# A minibinder against corrinoid adenosyltransferase

A tyrosine near the start of a helix marks one edge of a largely helical site on the target, corrinoid adenosyltransferase from Leptospiraceae. A 67-residue minibinder meets this site with two long helices, a loop and a short third helix. All structures and binding effects described here are computed, so they are plausible estimates rather than measurements.

Target sequence: MKIYTKTGDSGETSLFGGGRVQKNDKRVTAYGEIDELNSFVGALLANLGDKSGTPHYGAMVEIRHLLEALQNRLFDLGAELAVGDQKFLAKLARRIAEPDIAALEAAIDRMQAHLKPLTNFILPGGSPAAAHAHICRSVSRRAERAMIAAAVQEPLLLSFINRLSDYFFVLARYLNHLNGVAEPEWEK

Starting binder: MEKPQTEEEFEKDYKAKAKEFKKEYKKTKDKKERKKIEKKHHKKFEKLYKRNGYDPENLLDVSSLAI

Predicted complex (target, then binder):
């Protein structure tokens, strides 16, 4: 099977459930933003490190496991955004659900318990892992704007993407904590 | 007190326990039953961490594995 087809060369693409739409459709744009976010989560995973031989190995295994699961949920989110026919929603293997959002909130709260309250604004950086988490944070915010522009109204999808930016912010701080790296602070 | 696992053994065991949690969690939508499942499995992860010299206070909430 060839990796390419020529059906998209005219500037059209398919939604789940059939139908050809222009590649500049706002739903297609939102799907593309989620795909890009998922690619940056892959980059975060690639730059996460493992902390082998240290007391933090268990925490790193846990973080890696959650991020891998998150990539699957981002695929599910993209599929849900790409649905062209309401009947096709029932055929999706997995849809974003309330436990997915609660899972992000639980991870946020638990990681925050290890972090000192901020007394200053921080800059996005520190360890390589934290820098990648901040990229994911920024891209998730852009994806959220694209979903709003596409008139996505499903409350669970909007809550999920909104919570992701909070998750990546706290994760970036937690990764710096685990790596023993000071967070760069904004200088007024 | 059990012997610590190798890192490879720990990661394999972690993944198996996470899979077991997710399987049980999917069997019900009842919030009360889900809380019982979370509590039960949290104890399993605490034991796994303690066995391997990891601080159980560094565990994320098991409900985060529902994702």
């Amino acid at each position: 099977m060839k990796i390419y087809t020529k059906t998209g060369d005219s500037g059209e693409t398919s939604l789940f459930g059939g139908g050809r739409v222009q590649k500049n459709d706002k739903r297609v744009t939102a799907y593309g933003e989620i795909d890009e976010l998922n690619s940056f989560v892959g980059a975060l995973l690639a730059n996460l490190g493992d902390k082998s031989g240290t007391p933090h190995y268990g925490a790193m295994v846990e973080i890696r496991h959650l991020l891998e699961a998150l990539q699957n949920r981002l695929f599910d989110l993209g599929a849900e955004l790409a649905v062209g026919d309401q009947k096709f929603l029932a055929k999706l293997a997995r849809r974003i659900a309330e436990p997915d959002i609660a899972a992000l909130e639980a991870a946020i709260d638990r990681m925050q318990a290890h972090l000192k309250p901020l007394t200053n604004f921080i800059l996005p950086g520190g360890s390589p892992a934290a820098a990648h988490a901040h990229i994911c944070r920024s891209v998730s915010r852009r994806a959220e704007r694209a979903m709003i522009a596409a008139a996505v109204q499903e409350p669970l999808l909007l809550s999920f993407i909104n919570r992701l930016s909070d998750y990546f912010f706290v994760l970036a701080r937690y990764l710096n904590h685990l790596n023993g790296v000071a967070e760069p602070e904004w200088e007024k | 007190m059990e012997k610590p696992q190798t890192e490879e053994e720990f990661e394999k065991d972690y993944k198996a326990k996470a899979k077991e949690f997710k399987k049980e969690y999917k069997k019900t939508k009842d919030k009360k039953e889900r809380k019982k499942i979370e509590k039960k499995h949290h104890k399993k992860f605490e034991k796994l961490y303690k066995r391997n010299g990891y601080d159980p206070e560094n565990l994320l909430d098991v409900s985060s594995l529902a994702i």

Binder residues Glu7, Phe10, Glu11 and Tyr54 gather around that tyrosine, target Tyr57. The binder's loop runs past target Glu62 and Arg110, and its terminal Ile67 rests against target Leu70, Arg73 and Leu104. Each round mutates the running best, initially the starting design. Residues belong to the binder unless identified as the target's.

## The loop and its flanking helices

Round 1 puts glutamate in place of Asp61. Versus the running best, this variant is predicted to bind about equally well. Both loop side chains lie against target Ala106, so the extra methylene keeps the charge and finds no new partner. Asp61 stays.

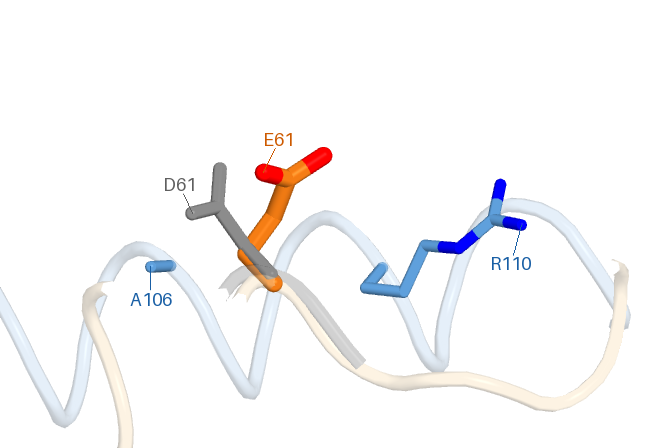
Glutamate in place of Asp61 near target Ala106 and Arg110, with the old side chain gray, the new one orange and target residues blue. Only one of the repeated predictions is pictured each time, with dashes for its possible hydrogen bonds; the text counts only contacts that most of the models share.

If histidine is put in place of Leu65, as in round 2, predicted binding is poorer. Leu65, in the third helix, only grazes target His65 and Leu66, whereas histidine settles against target Leu66. A polar ring may suit this hydrophobic neighbor less well despite the closer contact, and the mutation is dropped.

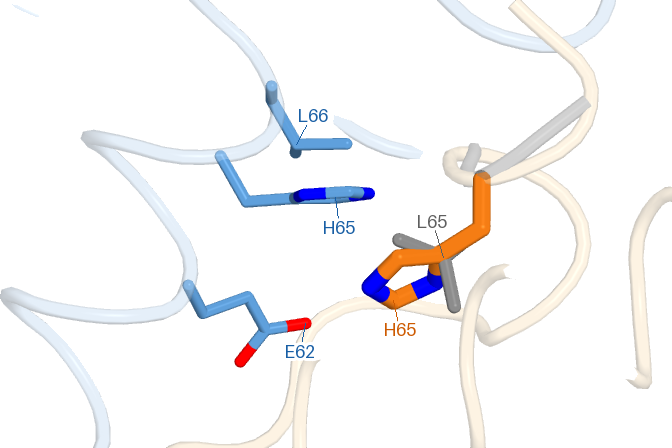
Histidine in place of Leu65, beside target Glu62, His65 and Leu66.

In round 3, arginine in place of Leu60 is expected to impair binding severely. Leu60 lies against target Glu62 and Arg110 and hydrogen-bonds to the former through its backbone. The variant cannot be placed reliably on the target, so its contacts are unknown. Repulsion from target Arg110 is one possible cause, and leucine is retained.

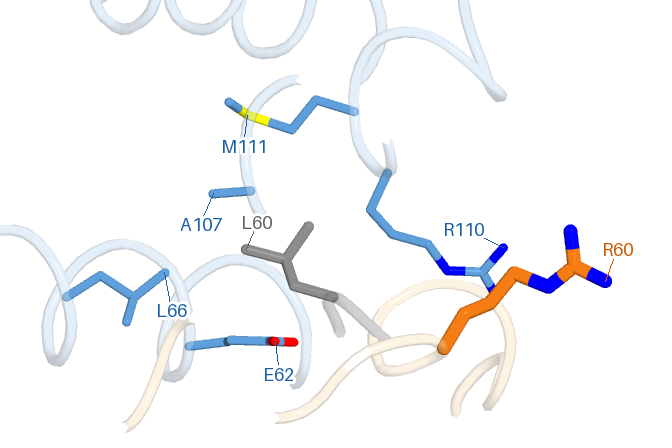
Arginine in place of Leu60, overlaid on the earlier pose near target Glu62, Leu66, Arg110 and Met111.

Round 4 combines leucine in place of Lys15 with glutamine in place of Leu59. Versus the running best, the pair is predicted to bind worse. Leu15, in the first helix, leans on target His65, which lysine only brushes, and Gln59 keeps the loop's backbone hydrogen bond to target Arg110. Tyr49 and Ile67 gain some packing, but Glu57 loses its salt bridge to target Arg110. That loss may contribute, although neither mutation can be singled out. Both are discarded.

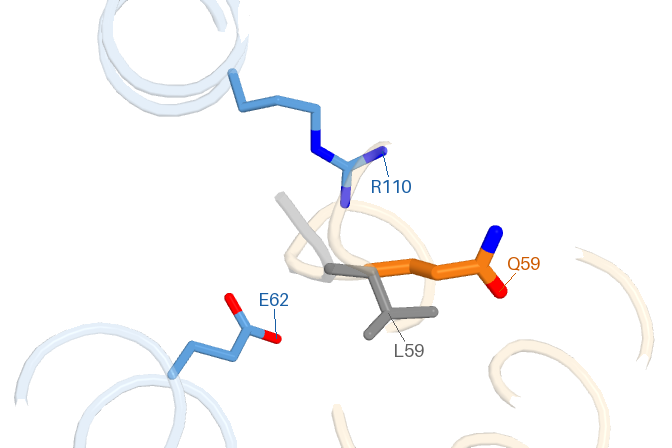
Glutamine in place of Leu59, with target Glu62 and Arg110.

With leucine in place of Phe10, asparagine in place of Tyr49 and methionine in place of Ser64 in round 5, binding is expected to be far poorer. Beforehand, Phe10 covers target Tyr57, Gly58 and Val61, while Ser64 touches target Ala107. Tyr49, in the second helix, hydrogen-bonds to target Glu62 and the backbone of target Gly58. No dependable pose emerges afterward. Losing the aromatic rings or crowding at position 64 could be responsible, and the starting design stands.

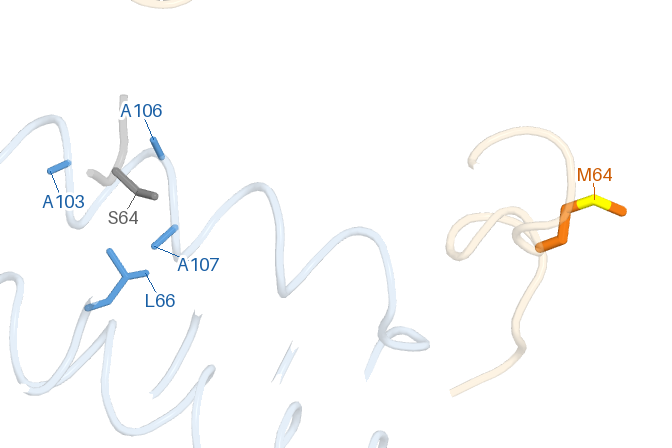
Methionine in place of Ser64, overlaid on the earlier pose near target Leu66, Ala103, Ala106 and Ala107.

## The central loop and the C-terminus

In round 6, glutamate in place of Asn58 probably improves binding, according to the prediction. Asparagine makes only glancing contact with target Glu62, His114 and Tyr174. Glutamate hydrogen-bonds to target His56 and sits against target Ala59, suggesting that its longer reach brings a good acceptor to the histidine. This variant becomes the running best.

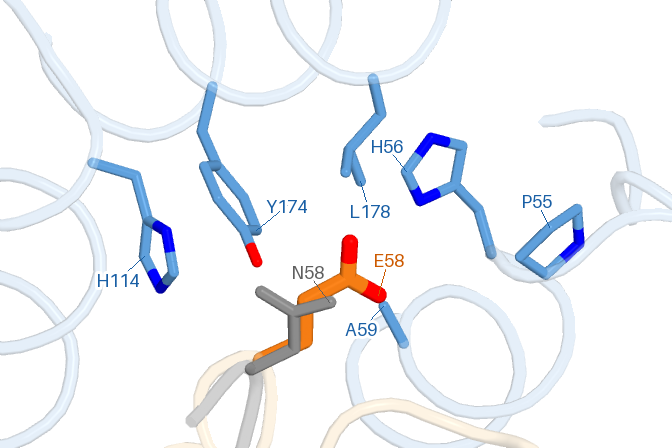
Glutamate in place of Asn58, among target His56, Ala59, His114 and Tyr174.

Round 7 introduces asparagine in place of Asp55 and leucine in place of Ile67. Versus the running best, the pair is modelled to bind better. Asp55 has no consistent partner, but Asn55 forms a main-chain hydrogen bond with target Pro55, and Glu58 now also packs against target His56. Leu67 keeps the contacts with target Leu70, Arg73 and Leu104 and extends to target Ala69 and Asp100. A better-seated loop, a better-fitting terminus or both could explain the gain. Both mutations are carried forward.

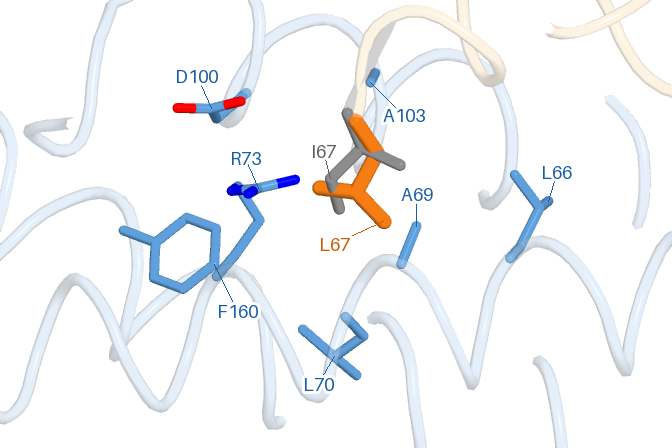
Leucine in place of Ile67, with target Ala69, Leu70, Arg73 and Asp100.

If arginine is put in place of Tyr49 and tryptophan in place of Leu60, as in round 8, predicted binding is poorer. Arg49 forms a salt bridge with target Glu62 but gives up the tyrosine's hold on target Gly58. Trp60 adds contacts with target Ile63, Leu66, Ala107 and Met111. Meanwhile, Tyr54 and Asn55 lose their contacts with target Pro55, and Glu57 loses its backbone bond to target Arg110. The added bulk may shift the loop, and neither mutation is kept.

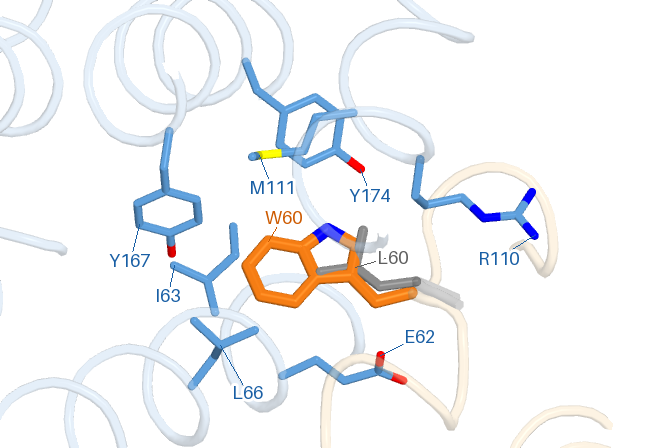
Tryptophan in place of Leu60, among target Glu62, Ile63, Leu66, Arg110 and Met111.

In round 9, leucine in place of Asn55, serine in place of Glu57 and alanine in place of Leu59 are together predicted to impair binding. Leu55 retains the main-chain bond to target Pro55 and adds packing there, while Ala59 retains the backbone bond to target Arg110. Ser57 still bonds to target His114 but no longer to target Arg110. The original side chains may help shape the loop, and they remain.

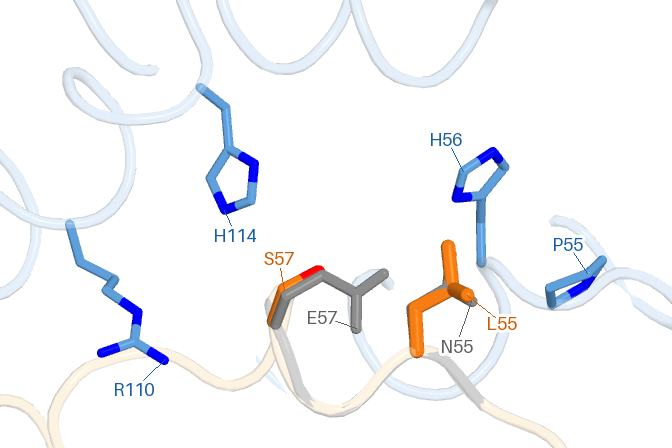
Leucine in place of Asn55 and serine in place of Glu57, with target Pro55, His56, Arg110 and His114.

Round 10 pairs tyrosine in place of Phe45 with proline in place of Leu60. Versus the running best, the variant is expected to bind about as well. Neither ring at position 45, in the second helix, steadily touches the target. Proline, lacking an amide hydrogen, loses the backbone bond to target Glu62 but still rests against it. Its packing on target Arg110 goes too, as do the bonds from Tyr49 to target Glu62 and from Glu57 to target Arg110. A new salt bridge between Lys15 and target Glu68 may compensate. The running best is unchanged.

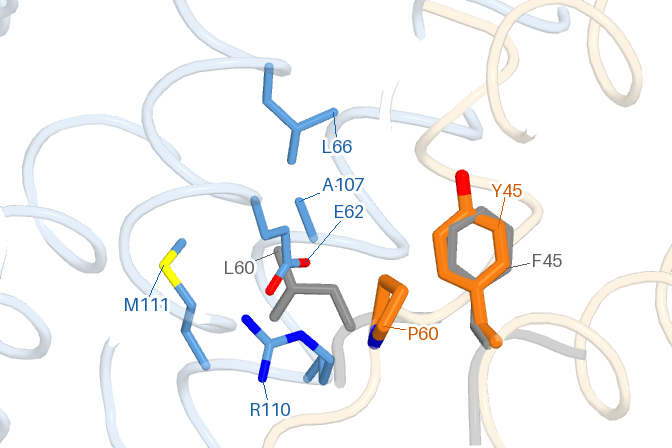
Proline in place of Leu60 and tyrosine in place of Phe45, with target Glu62, Leu66, Arg110 and Met111.

## The first helix and the loop's acidic residues

With valine in place of Ala18 in round 11, modelled binding is comparable. Either residue touches target His65, so the larger side chain seems to add little. Lys22 no longer lies near the similarly charged target Arg94, without evident benefit, and alanine stays.

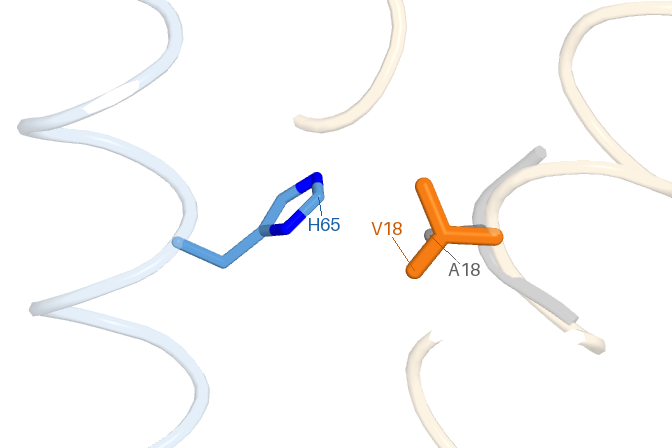
Valine in place of Ala18, beside target His65.

In round 12, aspartate in place of Glu11 with isoleucine in place of Asp61 is predicted to impair binding greatly. The shorter Asp11 still hydrogen-bonds to target Tyr57 but no longer reaches target Val61. Ile61 keeps target Ala106 but loses target Arg110, and it removes a negative charge beside that arginine. Ala18 also leaves target His65, and Asn55 loses its bond to target Pro55. Helix and loop may loosen together, though the mutations' shares are unknown. Both are dropped.

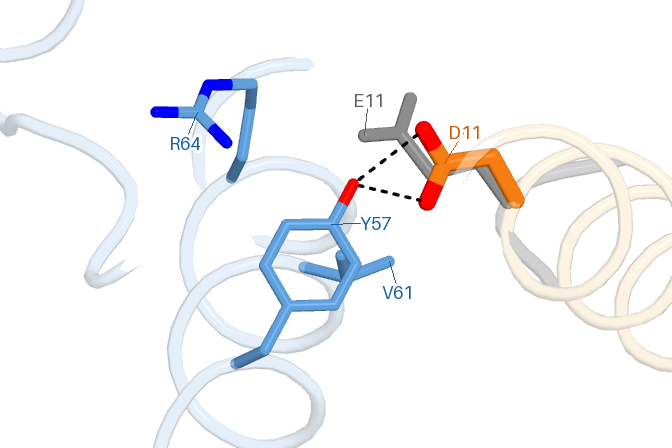
Aspartate in place of Glu11, with target Tyr57, Val61 and Arg64.

Round 13 puts aspartate in place of Glu57. Versus the running best, it is computed to bind about equally well. The hydrogen bonds to target Arg110 and His114 come from the backbone and persist, which may be why a shorter acid is tolerated. The running best does not change.

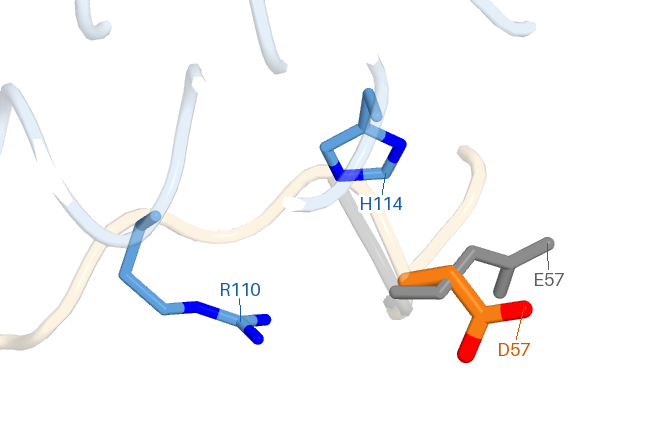
Aspartate in place of Glu57, with target Arg110 and His114.

## The two ends of the interface

If lysine is put in place of Ala18, phenylalanine in place of Arg34 and aspartate in place of Leu67, as in round 14, binding is expected to be much poorer. Lys18 hydrogen-bonds to target His65 where alanine simply packs, and Phe34 loses the arginine's faint contact with target Pro99. Asp67 abandons the patch around target Leu70, Arg73 and Leu104 for a backbone bond to target Arg94. Loss of that hydrophobic anchor is the likeliest cause, although it is not tested alone. The variant is set aside.

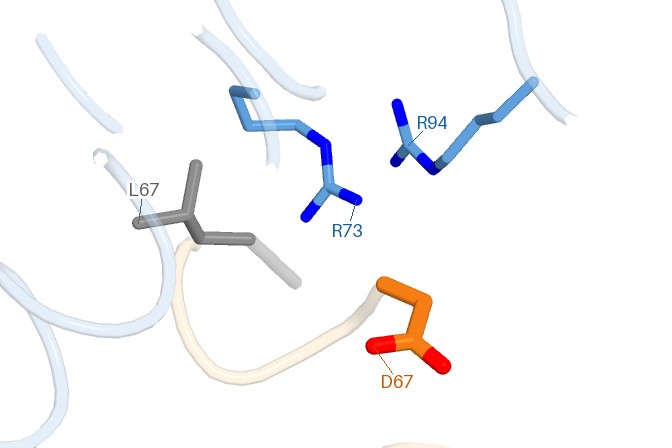
Aspartate in place of Leu67 near target Arg73 and Arg94, with the earlier binder overlaid on the new pose.

In round 15, isoleucine in place of Leu65 probably weakens binding, as modelled. The light touch on target His65 remains, that on target Leu66 disappears, and Lys22 moves clear of target Arg73 and Arg94. These small changes do not readily explain the result. Both replacements tried here favor helices less than leucine does, which may matter in so short a helix. Leu65 stays.

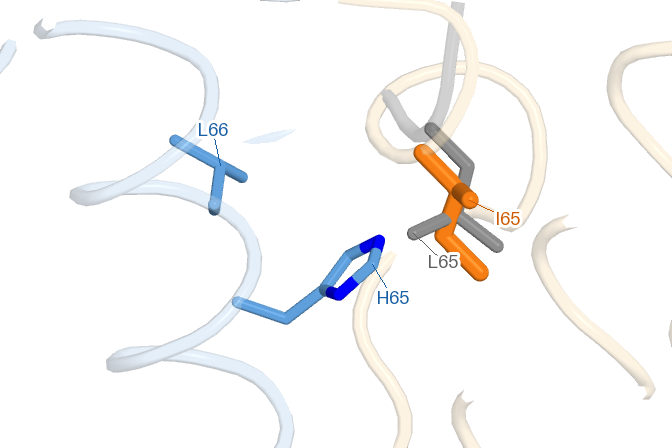
Isoleucine in place of Leu65, beside target His65 and Leu66.

Round 16 brings leucine in place of Glu7, leucine in place of Phe10 and glutamate in place of Ser63. Versus the running best, the set is predicted to bind worse. Leu7 keeps its packing but loses the hydrogen bonds to target Ser52 and Gly53. Leu10 touches target Tyr57 without reaching target Gly58 or Val61, and the loop loses contacts with target Pro55, Ala59 and Arg110. Gains, including Glu63 against target Ala106 and a hydrogen bond from Tyr14 to target Glu62, apparently fall short. None of the mutations is kept.

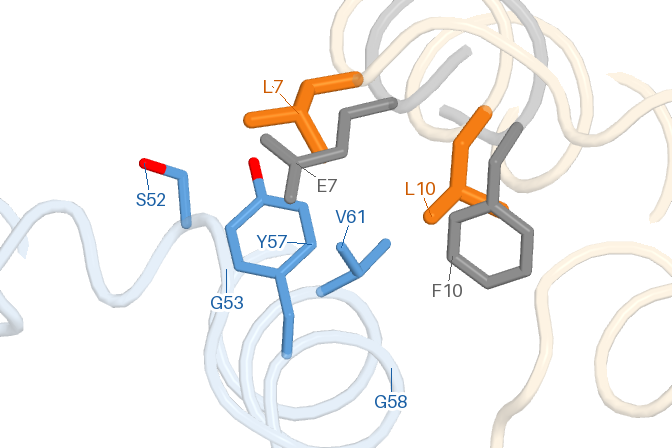
Leucine in place of both Glu7 and Phe10, with target Ser52, Gly53, Tyr57, Gly58 and Val61.

With aspartate in place of Glu57, lysine in place of Ser63 and leucine in place of Ala66 in round 17, binding is expected to be better. Asp57 preserves its backbone bonds, and Lys63, like serine, only skims target Ala103 and Ala106. The binder's Leu66 rests on target Pro99, which alanine hardly reaches. Elsewhere, Ala18 leaves target His65, and Lys22 moves away from target Arg73 and Arg94. Since Asp57 alone is neutral, the new hydrophobic contact is a plausible explanation, but Lys63 may also contribute. All three are adopted.

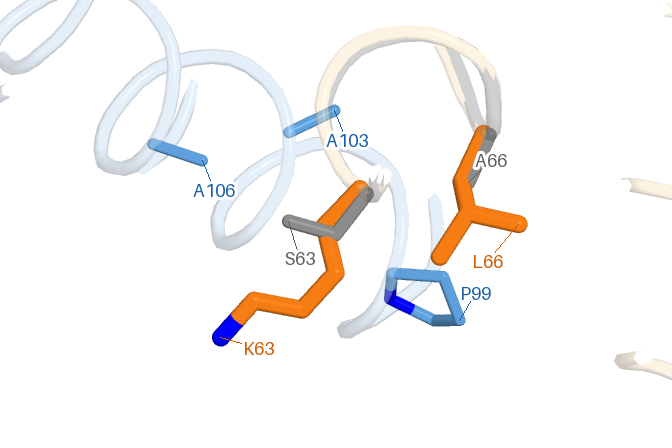
Leucine in place of Ala66 and lysine in place of Ser63, with target Pro99, Ala103 and Ala106.

## The whole interface

The round 17 design is the overall best and is predicted to bind far better than the start, with a confidently modelled interface. It carries Asn55, Asp57, Glu58, Lys63, Leu66 and Leu67.

Final binder: MEKPQTEEEFEKDYKAKAKEFKKEYKKTKDKKERKKIEKKHHKKFEKLYKRNGYNPDELLDVKSLLL

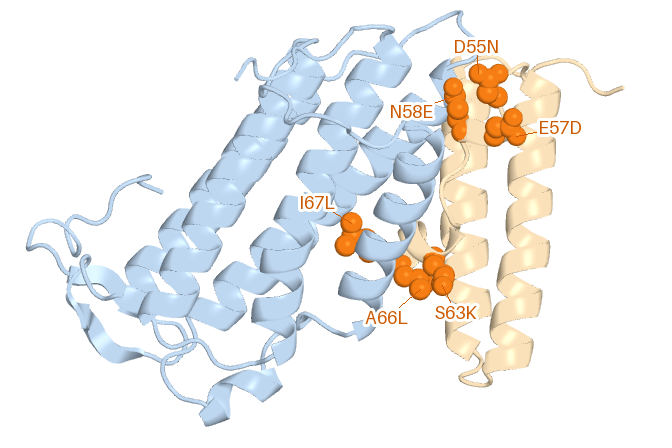
The final complex, with the target pale blue, the binder pale orange and side chains that differ from the start as orange spheres.

The predictions favor aromatic side chains at binder positions 10, 14, 49 and 54, covering the target from Pro55 to His65, with glutamates at 7 and 11 supplying hydrogen bonds. In the loop, they favor Glu58 reaching target His56, the only gain traced to a single mutation, along with Asn55 beside target Pro55 and backbone bonds to target Arg110 and His114. Either acid serves at 57 and 61. At the C-terminus, the preferred design has leucines at 65, 66 and 67, the last two meeting target Pro99 and the patch around target Leu70 and Leu104.

The predictions argue against arginine at 60, where a modest nonpolar residue fits, and against histidine or isoleucine at 65. Less certainly, because the mutations come in groups, they disfavor tryptophan at 60, aspartate at 67, a shortened Glu11 paired with a nonpolar 61, and removal of the rings at 10 and 49. Extra contacts seem to help little when they come at the cost of the loop's fit.